# Reading an antibody interface with monomethylamine corrinoid protein 1

The starting design is an antibody Fv that sits across a helix and the adjoining loop and strand in the B12-binding domain of monomethylamine corrinoid protein 1, from Methanosarcina acetivorans.

Target: TGLAITFVAEGDIHDIGHRLVTTMLGANGFDILDLGTDVLNETVVEEAAKHKGEKVLLVGSALMTTSMLGQKDLMDRLREENLRDSVKCMFGGAPVSSKWIDEIGADATAENAAEAAKVALNIMK

Starting design: VH: QVQLVQSGAEVKKPGASVKVSCKASGYTFTRSLINWMRQAPGQGLEWMGWINPKDGETTYADKFQGRVTFTLDTSISTAYMELSRLRSDDTAVYYCARGFKIGPNIIVNKWGQGTLVTVSS VL: DVVMTQSPLSLPVTLGQPASISCRSSQSLVDSEGDNYLHWYLQKPGQSPQLLIYLALYQLWGVPDRFSGSGSGTDFTLKISRVEAEDVGVYYCMQSLESPPTFGQGTKLEIK

The predicted pose of the binder on its target:
Amino acid sequence: TGLAITFVAEGDIHDIGHRLVTTMLGANGFDILDLGTDVLNETVVEEAAKHKGEKVLLVGSALMTTSMLGQKDLMDRLREENLRDSVKCMFGGAPVSSKWIDEIGADATAENAAEAAKVALNIMK
Amino acid sequence: QVQLVQSGAEVKKPGASVKVSCKASGYTFTRSLINWMRQAPGQGLEWMGWINPKDGETTYADKFQGRVTFTLDTSISTAYMELSRLRSDDTAVYYCARGFKIGPNIIVNKWGQGTLVTVSS
Amino acid sequence: DVVMTQSPLSLPVTLGQPASISCRSSQSLVDSEGDNYLHWYLQKPGQSPQLLIYLALYQLWGVPDRFSGSGSGTDFTLKISRVEAEDVGVYYCMQSLESPPTFGQGTKLEIK
Repeated sequence: TGLAITFVAEGDIHDIGHRLVTTMLGANGFDILDLGTDVLNETVVEEAAKHKGEKVLLVGSALMTTSMLGQKDLMDRLREENLRDSVKCMFGGAPVSSKWIDEIGADATAENAAEAAKVALNIMK
Repeated sequence: QVQLVQSGAEVKKPGASVKVSCKASGYTFTRSLINWMRQAPGQGLEWMGWINPKDGETTYADKFQGRVTFTLDTSISTAYMELSRLRSDDTAVYYCARGFKIGPNIIVNKWGQGTLVTVSS
Repeated sequence: DVVMTQSPLSLPVTLGQPASISCRSSQSLVDSEGDNYLHWYLQKPGQSPQLLIYLALYQLWGVPDRFSGSGSGTDFTLKISRVEAEDVGVYYCMQSLESPPTFGQGTKLEIK
């Protein structure tokens, strides 16, 4: 299945739903690296770099529109560091839409934690 | 896929020790806990404790404290459970299982096939 | 230790009919986030336990939709909407909120 690196976006201190998504990924066979809340994009990039060569899924969530906008910055940073092709990127949270995912060039979104686990298993196969 | 493969059945006399192995594959061994459970014939399940392969930290259920030891060989992704001073009521199937932590709590999601240990005179 | 009490302990069921298994804990299994650390396992004859439902409510990927979990606090239920022959075995609830984790006595489901 792979390594799921889970986090809540920079500027967001709430982890409602994040913990449930992390739990569901672990229960369904993923290795888990939970970075917690208010996570700087720099930290996510550093962790992705440490695990180059593994099957890695970045799972980010945002509860606020302002913290969601950092998802584009994260994707840009991953490209700048030549890590975009090393990882799959899934983002969720109330403000996150499929259109947003397409705009930033990420891999997937899900509407709830249960769907997130299904989507993660699918894109990581 | 996550797999846990245990050593074969053992027959022991009272007073002896047994060491059961549990080889993990399909995940990074140091990123999940190894739990140990047992099930006496015709009985329910009993948790014995866990070991964290990341740092070797252990927790033993009170009932087994002083008689059970969990060890690791991380180079071959293998955990071991040793139970000493065996009694006839230690006859059971012993299971290892992958668990992962969510905060202070754990979820056990994949079990090995079990190892029957029979203690008889 | 948290005591887990299952009922019934023996459950004969006609193929195609629903089944319901109850699990009661001696204390609440709700954590500070509102999640119930109650899990359901099936041990088929001659096999090791397999996880079916975690956190009281959520079906593990690949588990048939006919299995569902419900409940909160101290009272939990596993339901099988239409029992099939492959569902035979012993069902266990397990709490993992408090150390040590503890199991119910098991409910043996049989086809009558």

Numbering is sequential along each chain, with HC for the binder's heavy chain and LC for its light chain. HC Phe100 lies against the target helix, HC CDR1 meets target Asp31 on the strand, LC CDR1 gathers around target Arg19, and LC CDR2 covers target Met24 and Asn28. All structures and binding effects here are computed, not measured.

## Step 1: HC T28R, R98Y, I102D; LC D31E

HC Thr28 hydrogen-bonds to target Asp31, HC Arg98 to the backbone of target Gly26 and Phe30. HC Ile102 rests on target Arg19 and Thr23, and LC Asp31 pairs with that arginine.

The set seems to diminish predicted affinity sharply. No reliable pose emerges, perhaps because several contacts are disturbed at once.

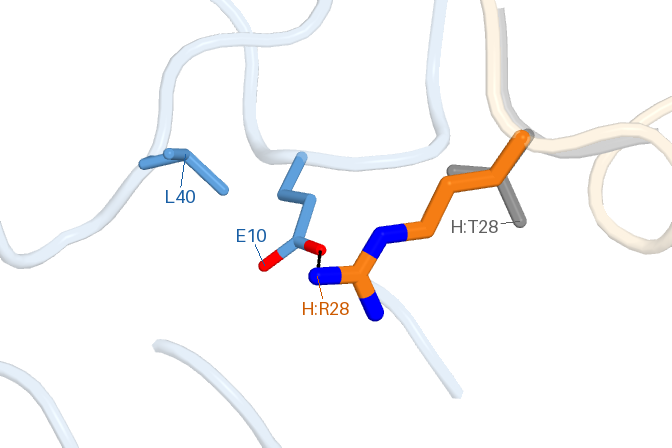
HC T28R with the old binder overlaid on the new pose: old side chain gray, new orange, and target Glu10 and Leu40 blue. The close-ups each come from a single predicted structure, whose polar contacts are dashed; a bond that most other predictions lack is treated as absent in the text.

## Step 2: HC R31N, L33A, I102P; LC E98H

HC Arg31 salt-bridges target Asp31 and Glu54 and contacts target Leu3 and His51. HC Ile102 lies on the helix, while HC Leu33 and LC Glu98 lack steady contacts.

The computed call on binding is neutral, so the start remains the running best. HC Asn31 hydrogen-bonds to target Asp31, and HC Pro102 loses steady contact. HC Phe100 shifts toward target Thr22 and Ile32, possibly compensating.

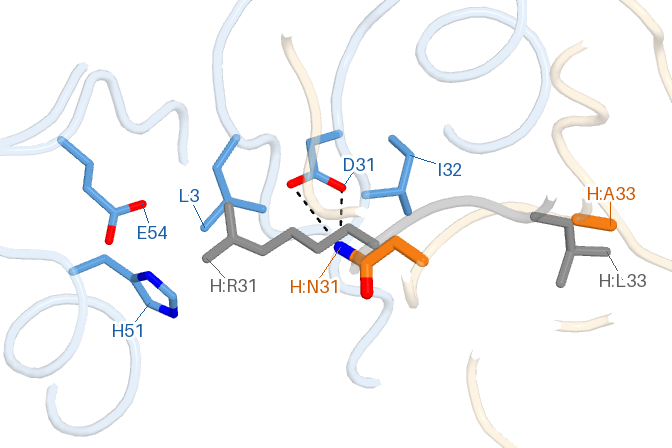
HC R31N and L33A, with target Leu3, Asp31, His51 and Glu54.

## Step 3: HC R31N, I102L, V108I; LC E98Q

The salt-bridging HC Arg31 and helix-facing HC Ile102 change again, alongside two residues without steady contacts.

It would seem that predicted affinity stays about where it was, and nothing is kept. HC Asn31 bonds to target Asp31, and HC Leu102 meets target Arg19 and Thr22, plausibly trading one greasy contact for another.

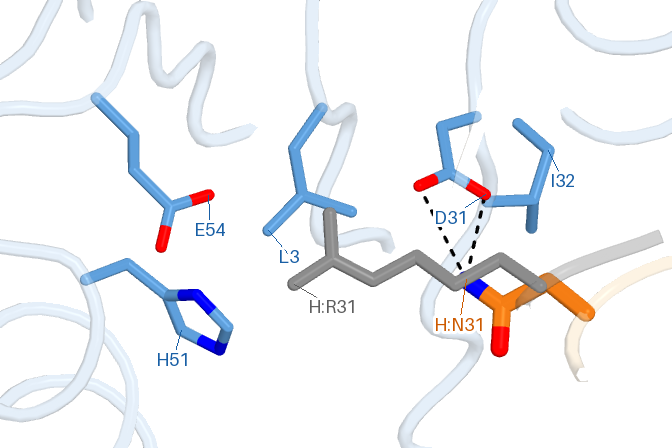
HC R31N, with target Leu3, Asp31, His51 and Glu54.

## Step 4: HC I102P, I107P

Both positions are in HC CDR3, where Ile102 contacts target Arg19 and Thr23, and Ile107 grazes target Thr23.

The variant is predicted to be strongly affinity-lowering, and it has no trustworthy pose. HC Pro102 was tolerated in step 2, so the second proline, or the pair, may distort the loop.

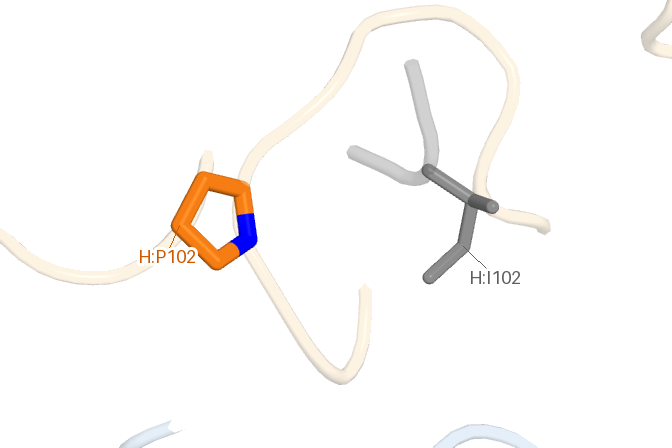
HC I102P, with the old binder overlaid on the new pose.

## Step 5: HC I102L; LC V30L

HC Ile102 leans on target Arg19 and Thr23, and LC Val30 has no lasting contact.

If you make these substitutions, modelled binding roughly stays put, as does the running best. HC Leu102 again meets target Arg19 and Thr22, suggesting that either isomer serves.

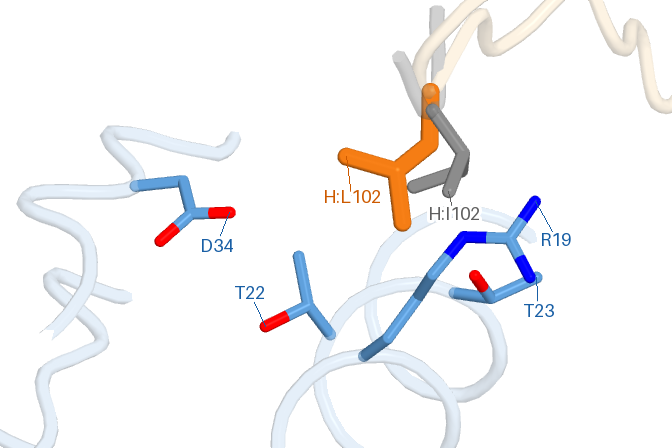
HC I102L, with target Arg19, Thr22, Thr23 and Asp34.

## Step 6: HC R31N, I102P; LC Y37L, L60D

Besides the HC contacts to strand and helix, this changes LC Tyr37, which hydrogen-bonds to target Arg19, and LC Leu60, which covers target Ala27 and Asn28.

The set is predicted to underperform the running best badly, with no dependable pose. Both HC substitutions were tolerated in step 2, so suspicion falls on the LC pair: leucine lacks the hydroxyl, and aspartate puts charge against an alanine.

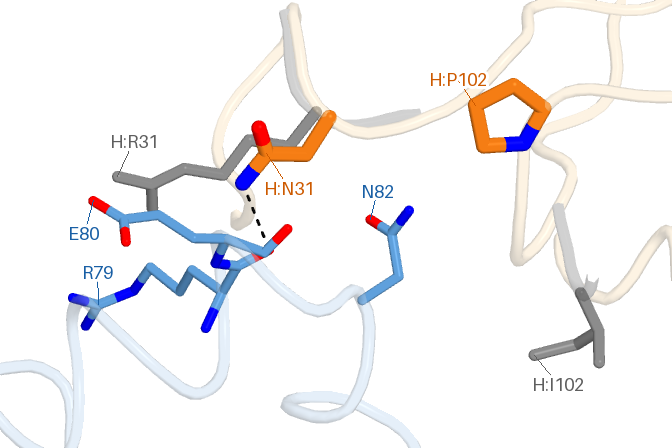
HC R31N and I102P, with the old binder overlaid on the new pose and target Arg79, Glu80 and Asn82 drawn.

## Step 7: HC Y27R, I102Q

HC Tyr27 brushes target Asp31, while HC Ile102 sits against the helix.

The pair seems to enhance predicted affinity and becomes the running best. HC Arg27 skims target Gly53 and Glu54, and HC Gln102 lightly touches target Arg19, Thr22, Thr23 and Asp34. HC Arg98 gains a salt bridge to target Asp31, although HC Thr28 loses its backbone bond there. Glutamine may suit its polar surroundings, but neither substitution is tested alone.

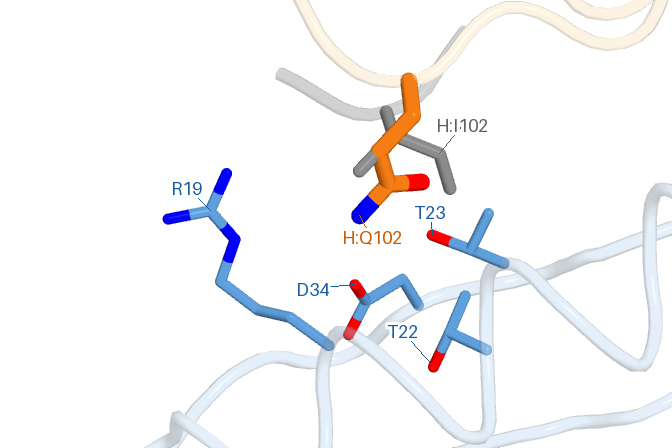
HC I102Q, with target Arg19, Thr22, Thr23 and Asp34.

## Step 8: HC R31N; LC N36S

HC Arg31 pairs with target Asp31 and Glu54, and LC Asn36 has no steady partner.

The computed call on binding is unfavorable. HC Asn31 only grazes target Asp31, and the HC Arg98 salt bridge disappears. Losing charge pairing from both arginines may explain the drop.

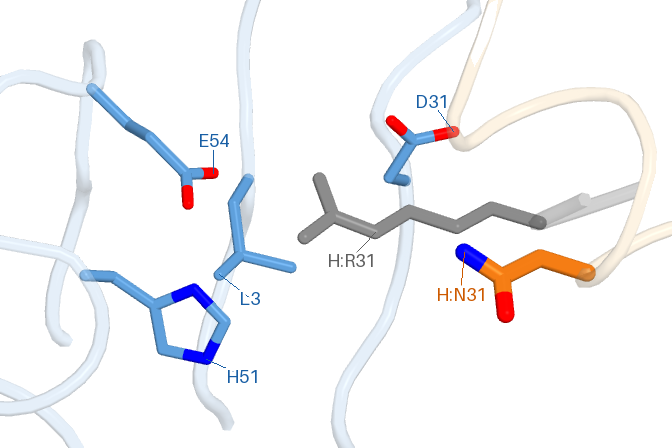
HC R31N, with target Leu3, Asp31, His51 and Glu54.

## Step 9: HC R31I, Q102P

This replaces the same salt-bridging HC Arg31, plus HC Gln102 with its light helix contacts.

It would seem that predicted affinity ends up lower. HC Ile31 reaches target Leu3 and Ile32, and HC Pro102 meets target Thr23, but HC Phe100 slips off target Thr22 and Ile32. The new packing apparently fails to repay the losses.

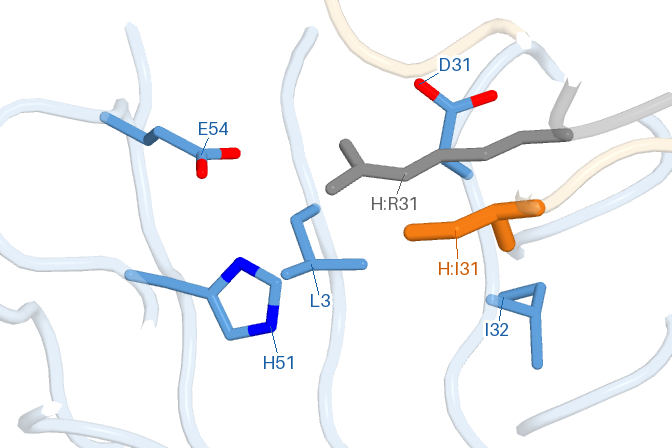
HC R31I, with target Leu3, Asp31, Ile32 and Glu54.

## Step 10: HC R27Y, R31L; LC W61S, P101H

HC Arg27 skims target Gly53 and Glu54, and HC Arg31 holds its salt bridges. LC Trp61 lies on target Leu121 and makes a backbone hydrogen bond to target Asn28. LC Pro101 lacks steady contact.

The variant is predicted to be affinity-enhancing, and all four substitutions carry forward. HC Leu31 nestles against target Asp31, HC Tyr27 brushes it, and HC Thr28 regains its backbone bond to it, which may contribute. LC Ser61 keeps the bond to target Asn28, so that bond needs no indole.

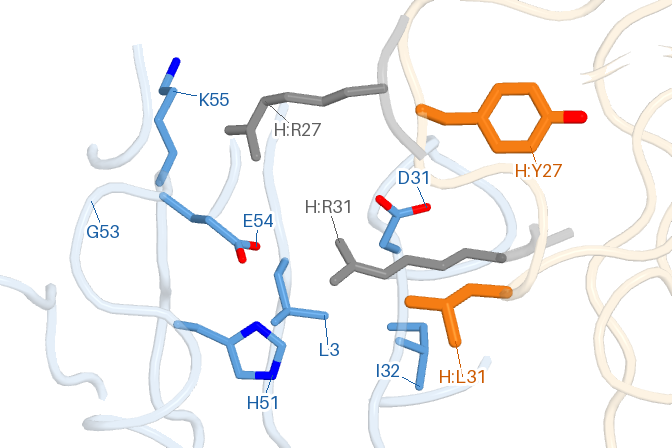
HC R31L and R27Y, with target Asp31, His51, Gly53 and Glu54.

## Step 11: HC Y27N, N109I; LC D31T, E33Y

HC Tyr27 grazes target Asp31, and HC Asn109 hydrogen-bonds to the backbone of target Gly26 and Ala27. LC Asp31 and Glu33 both engage target Arg19.

If you make this set, predicted binding goes down steeply, leaving no credible pose. Isoleucine cannot replace the amide's hydrogen bonds, and target Arg19 loses two acidic neighbors. Either change could be responsible.

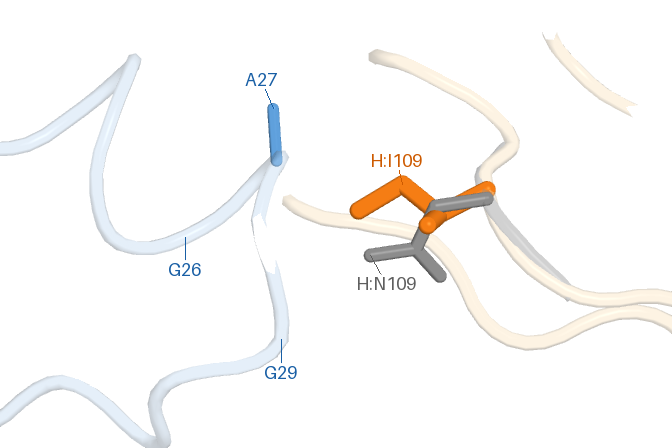
HC N109I, with target Gly26, Ala27 and Gly29.

## Step 12: HC L33V, V108I; LC N36S, E98H

None of these CDR residues steadily touches the target.

The set outperforms the running best in the prediction and replaces it. The new residues make no steady contacts either, so the contacts do not explain the gain.

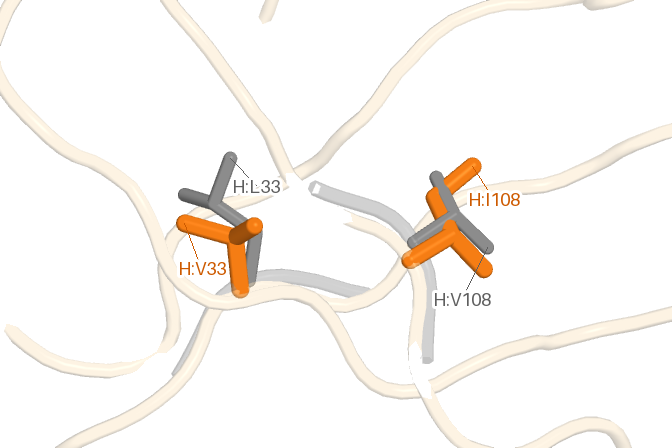
HC L33V and V108I, with no target residue near enough to draw.

## Step 13: HC K101S, Q102P; LC Y37L, S61W

HC Lys101 has no steady partner, HC Gln102 and LC Tyr37 brush the helix, and LC Ser61 bonds through its backbone to target Asn28.

These substitutions seem to diminish predicted affinity greatly. LC Trp61 recovers target Leu121, but the other three have no stable contact. HC Arg98 leaves target Gly29 and Asp31 for its original backbone partners, suggesting an unhelpful rearrangement of HC CDR3.

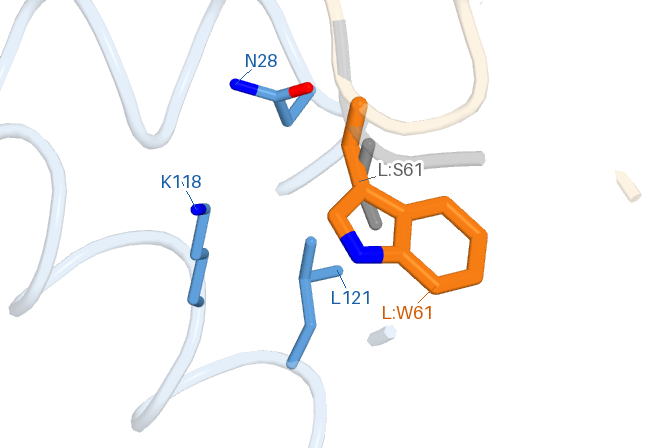
LC S61W, with target Asn28, Lys118 and Leu121.

## Step 14: HC T28Y, I107F

HC Thr28 hydrogen-bonds to target Asp31 through both backbone and side chain, and HC Ile107 rests on target Ala27.

For binding, the modelled call is unfavorable. HC Tyr28 adds contacts with target Leu3 and Glu54, and HC Phe107 with target Thr23. However, HC Phe100 loses target Thr22 and Thr23, and LC Asp31 loses its salt bridge to target Arg19. The larger rings may displace more useful interactions.

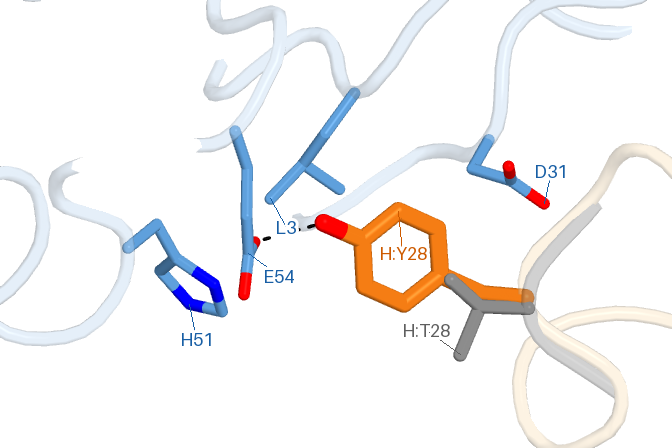
HC T28Y, with target Leu3, Asp31, His51 and Glu54.

## Step 15: HC L31N, Q102P

HC Leu31 lies against target Asp31, and HC Gln102 skims the polar patch around target Thr22.

It would seem that predicted affinity falls much lower. HC Asn31 hydrogen-bonds to target Asp31 and HC Pro102 touches target Thr23, yet HC Arg98 loses its salt bridge and reverts as in step 13. The shared proline is a plausible cause, though it is never tested alone.

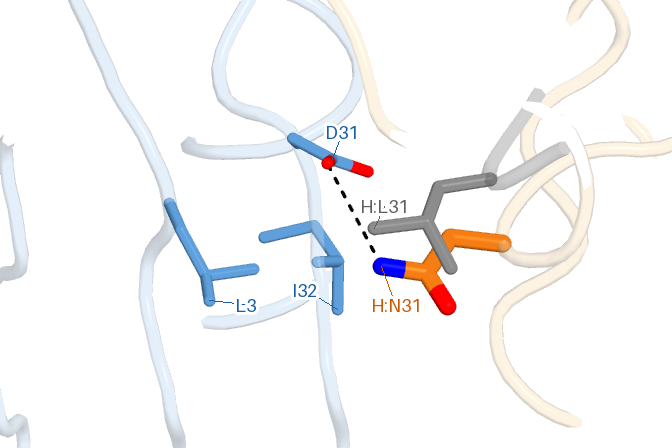
HC L31N, with target Leu3, Asp31 and Ile32.

## What this target wants

The overall best comes from step 12 and is predicted to bind far better than the start, with a confidently modelled interface. It carries HC R31L, L33V, I102Q and V108I, plus LC N36S, W61S, E98H and P101H.

Final design: VH: QVQLVQSGAEVKKPGASVKVSCKASGYTFTLSVINWMRQAPGQGLEWMGWINPKDGETTYADKFQGRVTFTLDTSISTAYMELSRLRSDDTAVYYCARGFKQGPNIIINKWGQGTLVTVSS VL: DVVMTQSPLSLPVTLGQPASISCRSSQSLVDSEGDSYLHWYLQKPGQSPQLLIYLALYQLSGVPDRFSGSGSGTDFTLKISRVEAEDVGVYYCMQSLHSPHTFGQGTKLEIK

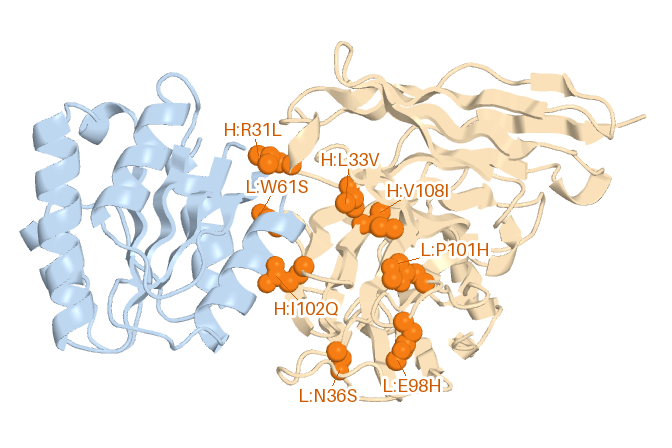
The whole final complex, with the target pale blue, the binder pale orange, and side chains that differ from the start as orange spheres.

The predictions favor a compact hydrophobic center ringed by polar anchors. HC Phe100 covers target Thr22, Thr23, Gly26 and Ile32, HC Ile107 covers target Ala27, and LC Tyr54 and Tyr58 cover target Met24.

Around that center, they favor a small hydrogen-bonding residue at HC 28 and arginine at HC 98 for target Asp31, an amide at HC 109 for the helix backbone, and acids at LC 31 and 33 for target Arg19. Target Asn28 is held by LC Tyr54, Leu60 and the backbone of Ser61. Leucine at HC 31 and glutamine at HC 102 belong to the best combination, though their individual contributions are unresolved.

The predictions disfavor sets that strip polar anchors, put aromatic rings at both HC 28 and 107, include LC Y37L, or replace HC Gln102 with proline. Judge a substitution by the whole interface, since it can gain local contacts while anchors elsewhere let go.